# Antibody Fv variants against the sensor protein CitS

The target is the sensor protein CitS of Halalkalibacterium halodurans, and the sequence used may represent a single domain. The site considered here consists mainly of β-strands and their adjoining loops.

Target sequence: AQTHEFSNKLNTISGFLQLGKIDEAVDFIQKERKIQQEWIHFFIERVNDPTVSAVLLGKISQAQELGIDVDIDPSSQLLTPLQERQQELLVTMIGNLLENAFDALLASGIENKKIYISFTDMGDDFIFEVEDNGPGIPPQLMESIFEEGFSTKEGTHRGFGLALVKKAVHELGGAIFLEEGELGGACFVLTIPKHE

Starting Fv: VH: EVQLVESGGGLVQPGGSLRLSCAASGFTFSNYAIHWVRQAPGKGLEWVARISWSGGYTRYADSVKGRFTISADTSKNTAYLQMNSLRAEDTAVYYCARGGYRWPFDYWGQGTLVTVSS VL: DIQMTQSPSSLSASVGDRVTITCRASQSIYSYVAWYQQKPGKAPKLLIYAASSLQSGVPSRFSGSRSGTDFTLTISSLQPEDFATYYCQQYYSWPLTFGQGTKVEIK

Predicted structure:
């Protein structure tokens, strides 16, 4: 029932955006998720794929409910059309990276929980970055976090989502990197070739 | 209304340092970035650096990397450009500019002159 | 780095003339081009973004177009306040780069 209702809401949002009915999409999203109107307009203007927009807006709404402050690089853009397979897998990867960040922050004792998102289609690759201000990943675990079923007592289920992301990105001929972020936590970077 | 006001320009000797400020008002912080763009006398425009208002990500032109540092104080709605190891070729009017709703620079300050000369 | 080659470097025109300024990108940049107007002693002002979209408050005599890697700014009927220097700018890839500028002077 919840999955069916969620899918209907996504279809409604997608329908408004595909028909160019921006005001109706904004009103619907703001009513359902209490997202600031400026976020909705940002995604409508900077992300040409309505399915990717819907996932990002949904995750921002979820972050707000969890008390997590989300910031997106204002220069972010995803205007290049996605192939159907790229869209399907990118949506999965975005969702899993953000859920991983939520889980890490909620398991931490950090009071000012923050996530920074950056994405671009500038250049030959799509690039998507997710950074949190959580505990980060110890160097000894960096390769293990991508293994299926990985878990620690402090970070539940990180391995399930990250294993799926690694599989998905490699299927598209891309890569995932774990880098040191400016927020002090984990910074995951996806690179996806636009072609080939 | 949207305003950007630069300050801190002046005359400085080669090898010296100077700190520029860009006071911003009238817009929602989380949806924009601040850039520095410079223009040498009688010359064209050159992008220098950018920072998100959250302070999370910075980028620099190769010509200033390692010498200039961009930062922000969100409590004062102000961005800064710390310029070290200044050279004569850094002489320019320095503008701060807001990344527009679709990321082009839709609002600019009036600029502040930096002169690097002995 | 993406080079934006702007031409001409200057031109002289009379009020009422149609003025065309071109900018060529060194590689494909899709429609990620902006055009700015700058008057002496003033900051640049955004005219066109996304190659052809008119910024709010900009007169409709300004227009932009794209053909492959060639981008054009057109002023359909030049007015006295349009005498200025014009810059194109790509925002497809880092670093952000500008054309060298085109000075439009009164004849």
């Amino acid at each position: 029932a919840q999955t069916h209702e969620f899918s209907n809401k996504l279809n409604t949002i997608s329908g408004f955006l595909q028909l160019g009915k921006i005001d109706e999409a904004v009103d619907f999203i703001q009513k359902e998720r209490k997202i600031q109107q400026e976020w909705i307009h940002f995604f409508i203007e900077r992300v040409n794929d309505p399915t990717v927009s819907a996932v990002l807006l949904g995750k921002i709404s979820q972050a707000q409910e969890l008390g997590i402050d989300v910031d997106i690089d204002p220069s972010s853009q995803l205007l290049t059309p996605l192939q159907e397979r790229q869209q399907e897998l990118l949506v999965t990867m975005i969702g899993n990276l953000l859920e991983n960040a939520f889980d890490a922050l909620l398991a931490s004792g950090i009071e000012n929980k923050k996530i920074y998102i950056s994405f671009t289609d500038m250049g030959d690759d799509f690039i998507f970055e997710v950074e949190d201000n959580g505990p980060g990943i110890p160097p000894q675990l960096m390769e293990s976090i991508f293994e299926e079923g990985f878990s620690t007592k402090e970070g539940t289920h990180r391995g399930f989502g990250l294993a799926l992301v690694k599989k998905a990105v490699h299927e598209l001929g891309g890569a995932i990197f774990l880098e040191e972020g400016e927020l002090g936590g984990a910074c995951f970077v996806l690179t996806i070739p636009k072609h080939e | 209304e949207v305003q950007l006001v630069e300050s801190g320009g002046g005359l400085v000797q080669p090898g010296g340092s100077l700190r520029l400020s860009c006071a911003a008002s009238g817009f929602t912080f989380s949806n924009y970035a601040i850039h520095w763009v410079r223009q040498a006398p009688g010359k064209g425009l050159e992008w220098v650096a950018r920072i998100s208002w959250s302070g999370g990500y910075t980028r620099y032109a190769d010509s200033v990397k390692g010498r200039f540092t961009i930062s922000a104080d969100t409590s004062k709605n102000t961005a800064y450009l710390q310029m070290n190891s200044l050279r004569a070729e850094d002489t320019a009017v320095y503008y701060c500019a807001r990344g527009g709703y679709r990321w082009p620079f839709d609002y600019w300050g009036q600029g502040t002159l930096v002169t690097v000369s002995s | 780095d993406i080079q934006m080659t702007q031409s001409p470097s200057s031109l002289s025109a009379s009020v009422g003339d149609r003025v065309t300024i071109t900018c060529r990108a060194s590689q494909s940049i899709y429609s990620y081009v902006a055009w700015y107007q700058q008057k002496p002693g003033k900051a640049p002002k955004l005219l066109i973004y996304a190659a052809s979209s008119l910024q709010s408050g900009v007169p409709s005599r300004f227009s932009g177009s794209r053909s492959g890697t060639d981008f054009t700014l057109t002023i359909s009927s030049l007015q006295p306040e349009d005498f200025a220097t014009y810059y194109c700018q790509q925002y497809y890839s880092w670093p952000l780069t500008f054309g060298q500028g085109t000075k439009v002077e009164i004849k």

Numbering runs sequentially along each chain, without an antibody scheme. All structures and effects on binding are computed predictions, not measurements. Each mutant is made from, and compared with, the best design so far, called the reference.

## Heavy-chain loops

Mutant 1 combines heavy-chain Gly100Ser, Tyr101Phe and Trp103Tyr in CDR-H3. The starting Fv cannot be placed reliably, so its contacts are unknown. With these changes, predicted binding is equally poor, and placement remains uncertain.

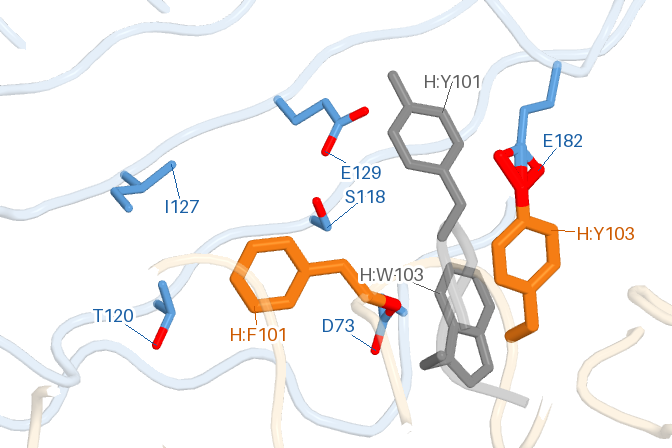
Heavy-chain Tyr101Phe and Trp103Tyr near target Thr120, Ile127 and Glu129, with old side chains gray, new ones orange and target residues blue. Only one of the repeated predictions is pictured each time, with dashes for its possible hydrogen bonds; the text counts only contacts that most of the models share.

Mutant 2 carries heavy-chain Thr28Arg in CDR-H1 with Ser54Pro and Thr58Lys in CDR-H2. By the model's reckoning, it binds as poorly as the reference, again without a dependable orientation.

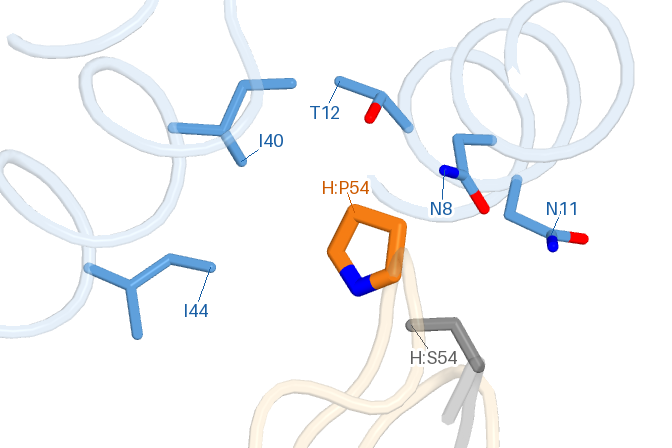
Heavy-chain Ser54Pro, overlaid near target Asn8, Asn11 and Ile40.

Mutant 3 isolates heavy-chain Tyr101Phe. Predicted recognition stays just as poor, with no contacts to interpret.

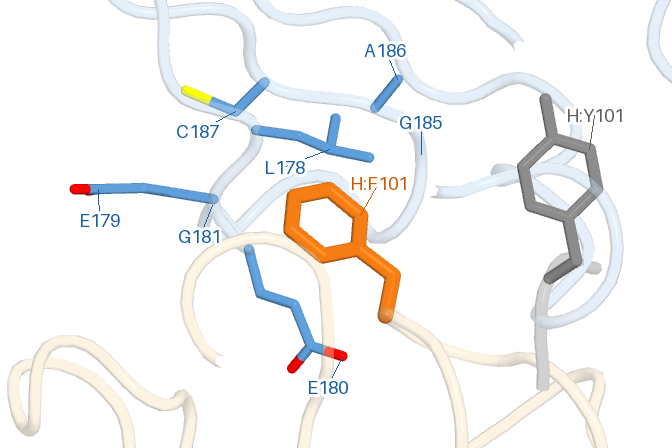
Heavy-chain Tyr101Phe, overlaid near target Leu178, Glu179 and Glu180.

Mutant 4 joins heavy-chain Ala33His in CDR-H1 to Tyr101Trp and Trp103Tyr in CDR-H3. With these in place, the Fv is predicted to far outbind the reference, and replaces it. Heavy-chain His33 hydrogen-bonds to target Asp73, and heavy-chain Tyr103 rests against target Met122. Heavy-chain Trp101 covers target strand residues Ser118, Phe119, Thr120, Ile127 and Glu129, hydrogen-bonding to Glu129 and, through a backbone contact, to Ser75. Aromatic packing beside directional polar bonds plausibly fixes the orientation, although no single change can be credited.

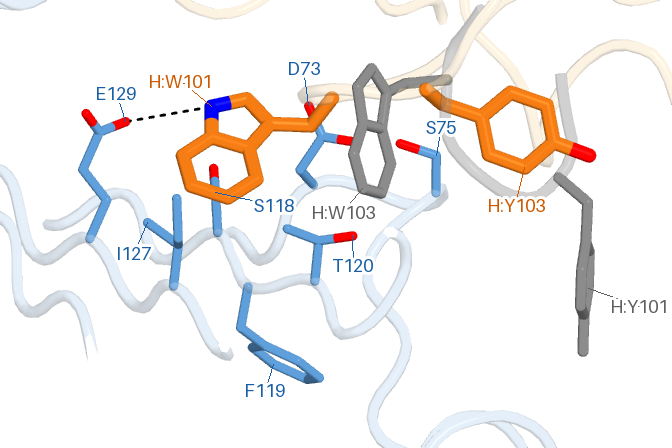
Heavy-chain Tyr101Trp and Trp103Tyr, overlaid near target Ser75, Ile127 and Glu129.

## The strand face and its rim

Mutant 5 makes heavy-chain His33Tyr, Trp101Phe and Phe105Leu. The histidine contacts target Asp73 and the tryptophan the strands, while the CDR-H3 phenylalanine has no stable partner. The model rates it about as good a binder as the reference, which is retained. Heavy-chain Tyr33 keeps the bond to target Asp73. Heavy-chain Phe101 cannot hydrogen-bond to target Glu129, but a new salt bridge from heavy-chain Arg102 may compensate.

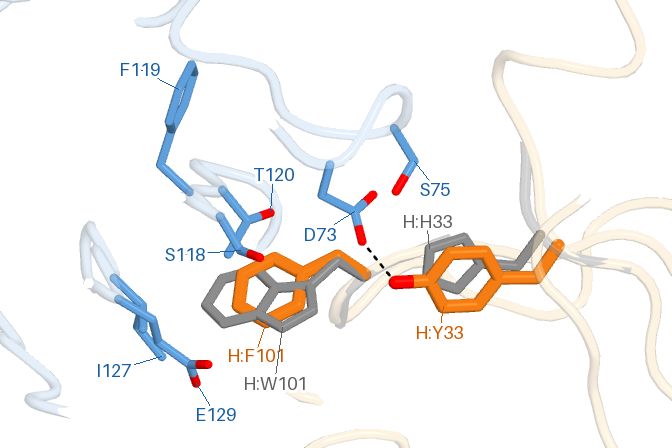
Heavy-chain Trp101Phe and His33Tyr with target Asp73, Ser118 and Glu129.

Mutant 6 pairs heavy-chain Trp101Phe and Phe105Leu with Asn31Asp, at a CDR-H1 position making a backbone hydrogen bond with target Arg46. Predicted recognition is better, and this becomes the reference. Heavy-chain Phe101 preserves the strand packing, while heavy-chain Asp31 and Arg102 form salt bridges with target Arg46 and Glu129, respectively. Charge pairing may help, but its contribution is not isolated.

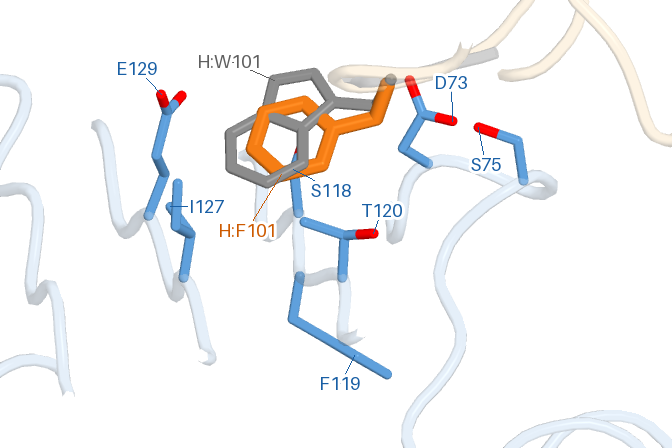
Heavy-chain Trp101Phe with target Phe119, Ile127 and Glu129.

Mutant 7 combines heavy-chain Asp31Asn, at the bridge to target Arg46, with light-chain Leu96Tyr, at a noncontacting CDR-L3 position. With both in place, the modelled Fv appears to match the reference, and neither is kept. The bridge gives way to a backbone hydrogen bond, and the tyrosine finds no partner. Either the bridge matters little or new light-chain packing against target Met122 and Gly123 offsets its loss.

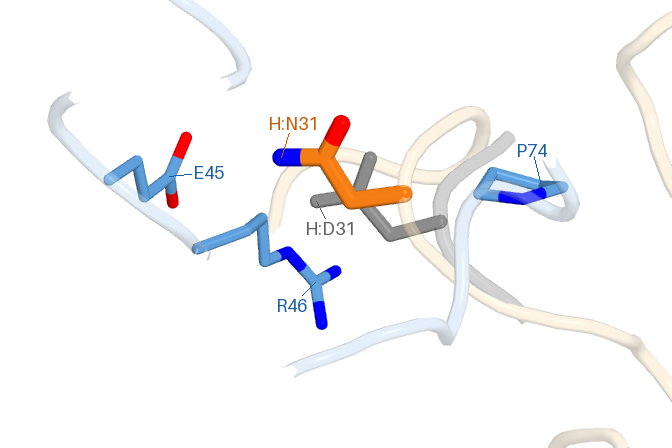
Heavy-chain Asp31Asn with target Glu45, Arg46 and Pro74.

Mutant 8 carries light-chain Leu96Arg and heavy-chain Gly55His, replacing a CDR-H2 glycine that grazes target Asp71. By the model's reckoning, it roughly equals the reference, which stands. The arginine makes no lasting contact, whereas the histidine packs against and hydrogen-bonds to target Asp71 and Tyr116. Heavy-chain Tyr57 loses its own bond to that aspartate, suggesting an exchange of contacts without net gain.

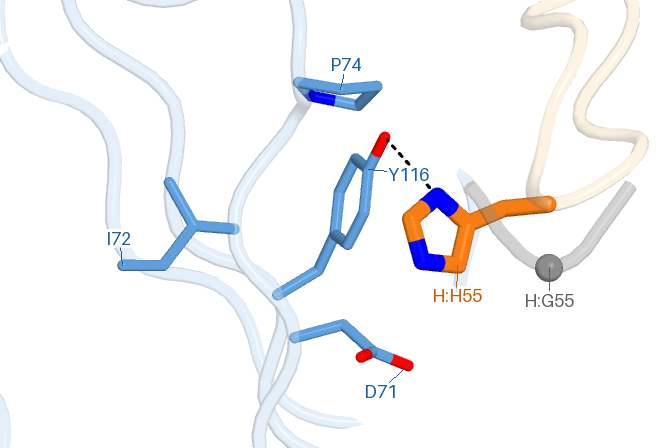
Heavy-chain Gly55His with target Asp71, Pro74 and Tyr116.

Mutant 9 makes heavy-chain Ser30Leu, where the CDR-H1 serine lightly brushes target Pro74. Predicted recognition is poorer, and the change is dropped. Leucine makes the same marginal contact, while light-chain Tyr92 loses its packing against target Ile127. A larger hydrophobic group may be unhelpful at this rim, but the local contacts do not explain the decline.

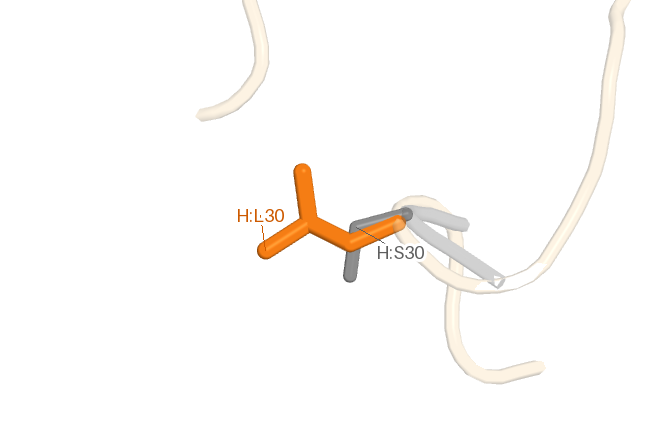
The heavy-chain Ser30Leu change.

## The target Met122 loop and flanking contacts

Mutant 10 combines heavy-chain Asp31Asn and Tyr103Trp, at contacts with target Arg46 and Met122 respectively, with light-chain Tyr91His, at an unengaged CDR-L3 position. So changed, the Fv is predicted to match the reference and is not adopted. The bridge to target Arg46 disappears, the tryptophan spans target Ser75 and Met122, and the histidine just reaches that methionine. Gains and losses may cancel.

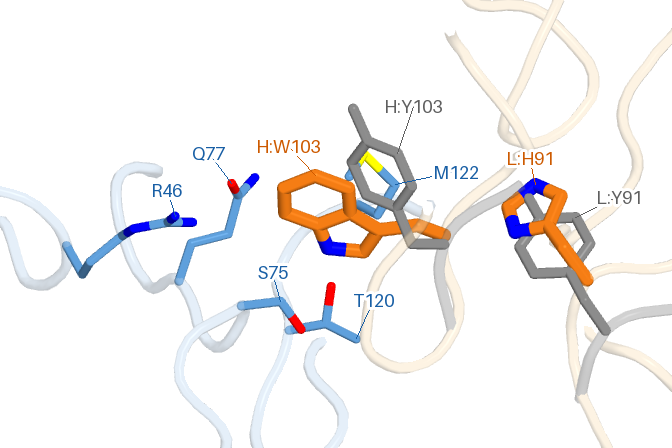
Heavy-chain Tyr103Trp and light-chain Tyr91His with target Ser75 and Met122.

Mutant 11 repeats heavy-chain Tyr103Trp and light-chain Tyr91His, adding light-chain Ser28Arg and Gln55Glu at noncontacting CDR-L1 and CDR-L2 positions. The model rates it a stronger binder, making it the reference. As in mutant 10, the tryptophan spans target Ser75 and Met122, and light-chain Tyr32 gains packing against target Met122 and a bond to the Gly123 backbone. The new arginine only skims target Phe177 and the glutamate has no steady partner, so contacts do not readily explain the different outcomes.

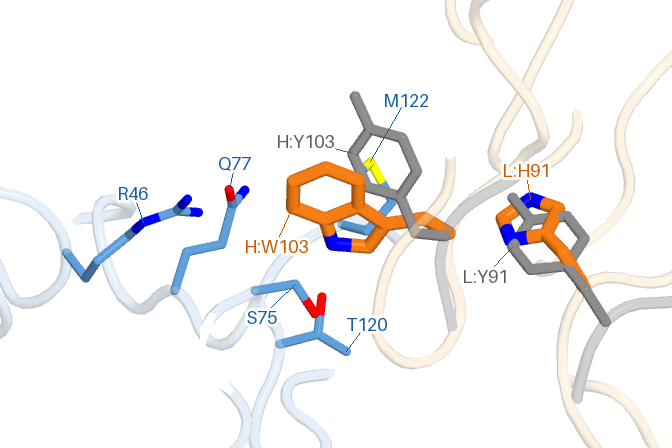
Heavy-chain Tyr103Trp and light-chain Tyr91His with target Gln77, Thr120 and Met122.

Mutant 12 makes heavy-chain Pro104Leu and light-chain Tyr32Ser. The CDR-H3 proline lies against target Met122. The CDR-L1 tyrosine contacts target Thr120, Met122, Gly123 and Ile127, and hydrogen-bonds to the Gly123 and Asp125 backbone. Predicted recognition is far poorer, with no reliable placement, and the reference stays. Loss of the aromatic ring, of proline's loop constraint, or of both is the likely cause.

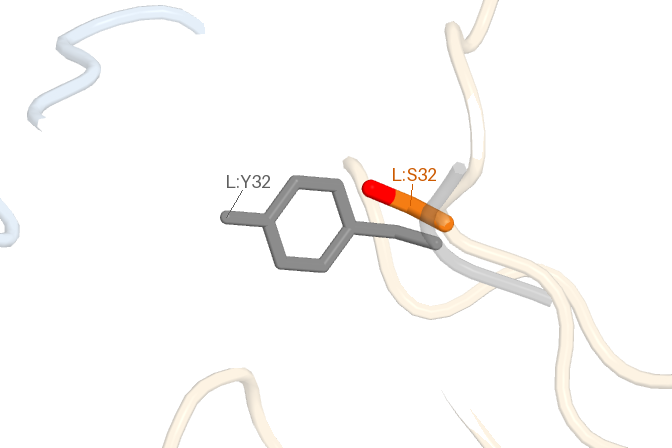
Light-chain Tyr32Ser, with the old binder overlaid on the new pose.

Mutant 13 isolates heavy-chain Asp31Asn, whose aspartate now shares a backbone-to-backbone hydrogen bond with target Ser75. With asparagine in place, the modelled Fv appears to match the reference, which is retained. The new residue only grazes target Arg46, Pro74 and Ser75, so a negative charge here seems dispensable.

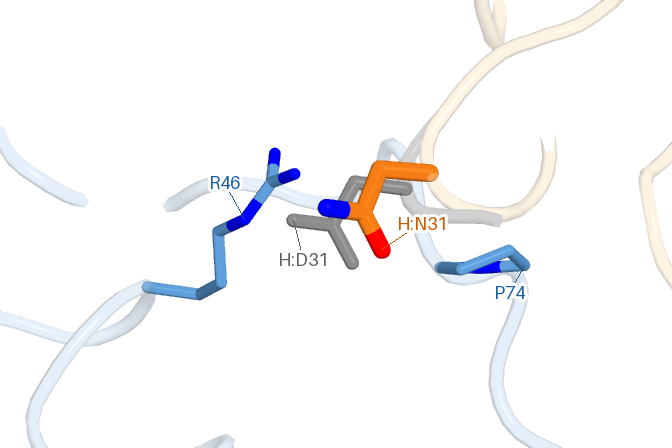
Heavy-chain Asp31Asn with target Arg46 and Pro74.

Mutant 14 combines heavy-chain Gly55His and Leu105Phe with light-chain Ser53Lys in CDR-L2, all at positions lacking steady contacts. By the model's reckoning, it binds about as well as the reference, which stands. The histidine lies against target Asp71 and Tyr116. The lysine hydrogen-bonds to the target Met122 backbone but approaches target Lys194, and light-chain Tyr32 loses its methionine contact. These effects may balance.

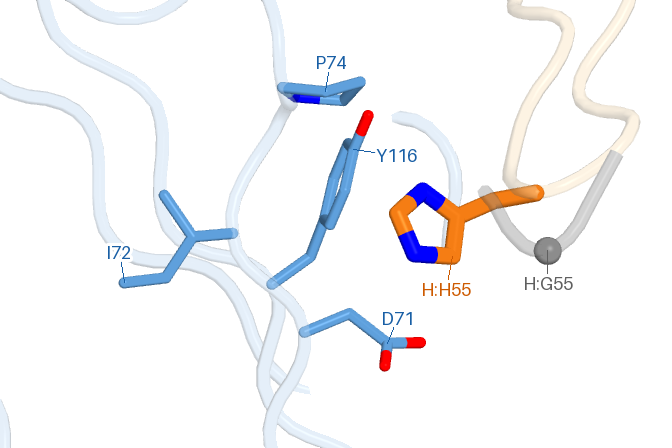
Heavy-chain Gly55His with target Asp71, Ile72 and Tyr116.

Mutant 15 pairs light-chain Ser53Lys with heavy-chain Phe101Tyr, at the ring covering the target strands. Predicted recognition is better, and this becomes the reference. The lysine behaves as before, while the tyrosine keeps the packing and adds a hydrogen bond to target Glu129. Its hydroxyl plausibly helps, but the change is not isolated here, and tryptophan made a similar bond without evident advantage over phenylalanine.

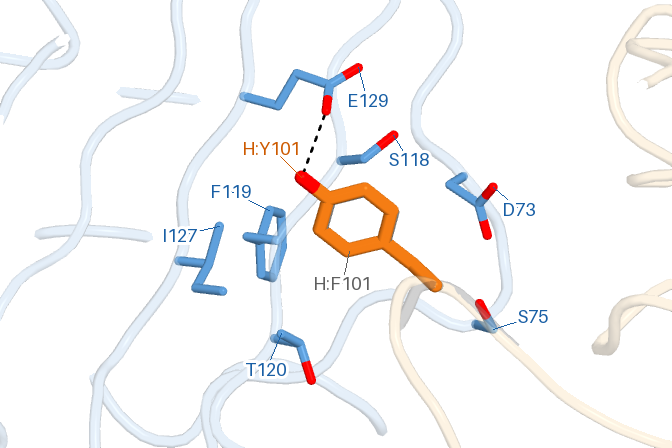
Heavy-chain Phe101Tyr with target Ser118, Ile127 and Glu129.

## The CDR-H2 edge

Mutant 16 makes heavy-chain Trp53Pro and Gly55His. The tryptophan has no steady partner, and the glycine just reaches target Asp71. With both changes, the Fv is expected to match the reference, and neither is kept. The proline stays unengaged, while the histidine takes over the bond to target Asp71 from heavy-chain Tyr57, again suggesting an even trade.

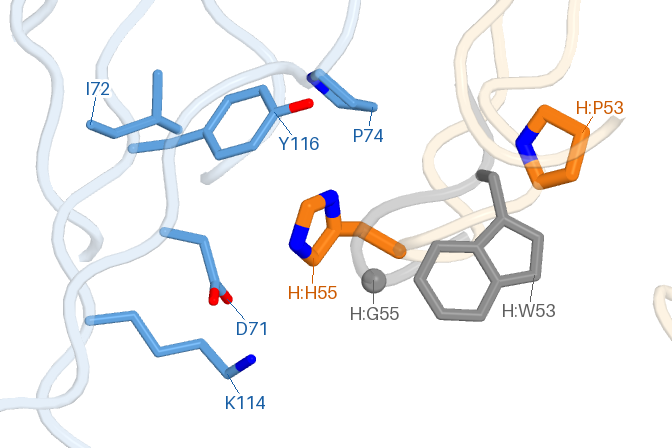
Heavy-chain Gly55His and Trp53Pro with target Asp71, Pro74 and Tyr116.

Mutant 17 carries heavy-chain Asp31Val and Ser54Arg. The aspartate now skims target Arg46, Pro74 and Ser75, and the serine rests against that proline. The model finds it about as good a binder as the reference, which remains. The valine's backbone bonds to that of target Ser75, and the arginine forms a salt bridge with target Asp71. Such a peripheral ion pair may scarcely repay the cost of shedding water.

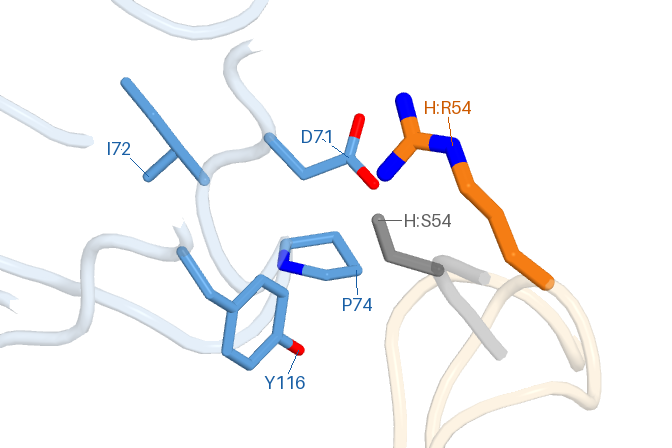
Heavy-chain Ser54Arg with target Asp71, Pro74 and Tyr116.

## The whole interface

Mutant 15 is the best design overall, predicted to bind far better than the start. It carries heavy-chain Asn31Asp, Ala33His and Phe105Leu, and light-chain Ser28Arg, Ser53Lys, Gln55Glu and Tyr91His. Heavy-chain Tyr101 and Trp103 have returned to their starting identities, so those rings alone seem insufficient to establish the interface.

Final Fv: VH: EVQLVESGGGLVQPGGSLRLSCAASGFTFSDYHIHWVRQAPGKGLEWVARISWSGGYTRYADSVKGRFTISADTSKNTAYLQMNSLRAEDTAVYYCARGGYRWPLDYWGQGTLVTVSS VL: DIQMTQSPSSLSASVGDRVTITCRASQRIYSYVAWYQQKPGKAPKLLIYAASKLESGVPSRFSGSRSGTDFTLTISSLQPEDFATYYCQQHYSWPLTFGQGTKVEIK

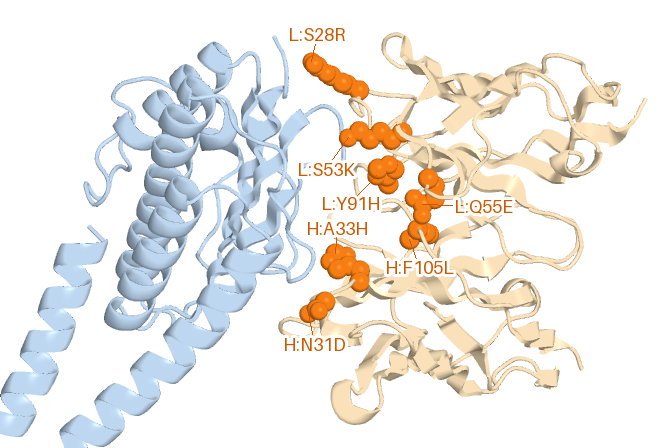
The final complex, with the target pale blue, the binder pale orange and side chains that differ from the start as orange spheres.

The predictions favor an aromatic ring at heavy-chain position 101 across the target strands, with tyrosine also bonding to target Glu129. At heavy-chain position 33, they favor a hydrogen-bonding ring, histidine or tyrosine, facing target Asp73. Target Met122 suits a surround of rings, supplied by heavy-chain Trp103 and Pro104 and light-chain Tyr32 and Tyr49.

Several other modelled contacts come from positions that are never varied. Heavy-chain Arg102 pairs with target Glu129 and Glu179, heavy-chain Arg50 and Arg59 pair with target Glu182, and heavy-chain Tyr57 engages target Asp71 and Tyr116.

The predictions disfavor replacing heavy-chain Pro104 and light-chain Tyr32 together, and placing leucine at heavy-chain position 30. Heavy-chain position 31 tolerates varied chemistry, while extra contacts to target Asp71 from heavy-chain positions 54 and 55 bring no evident predicted gain.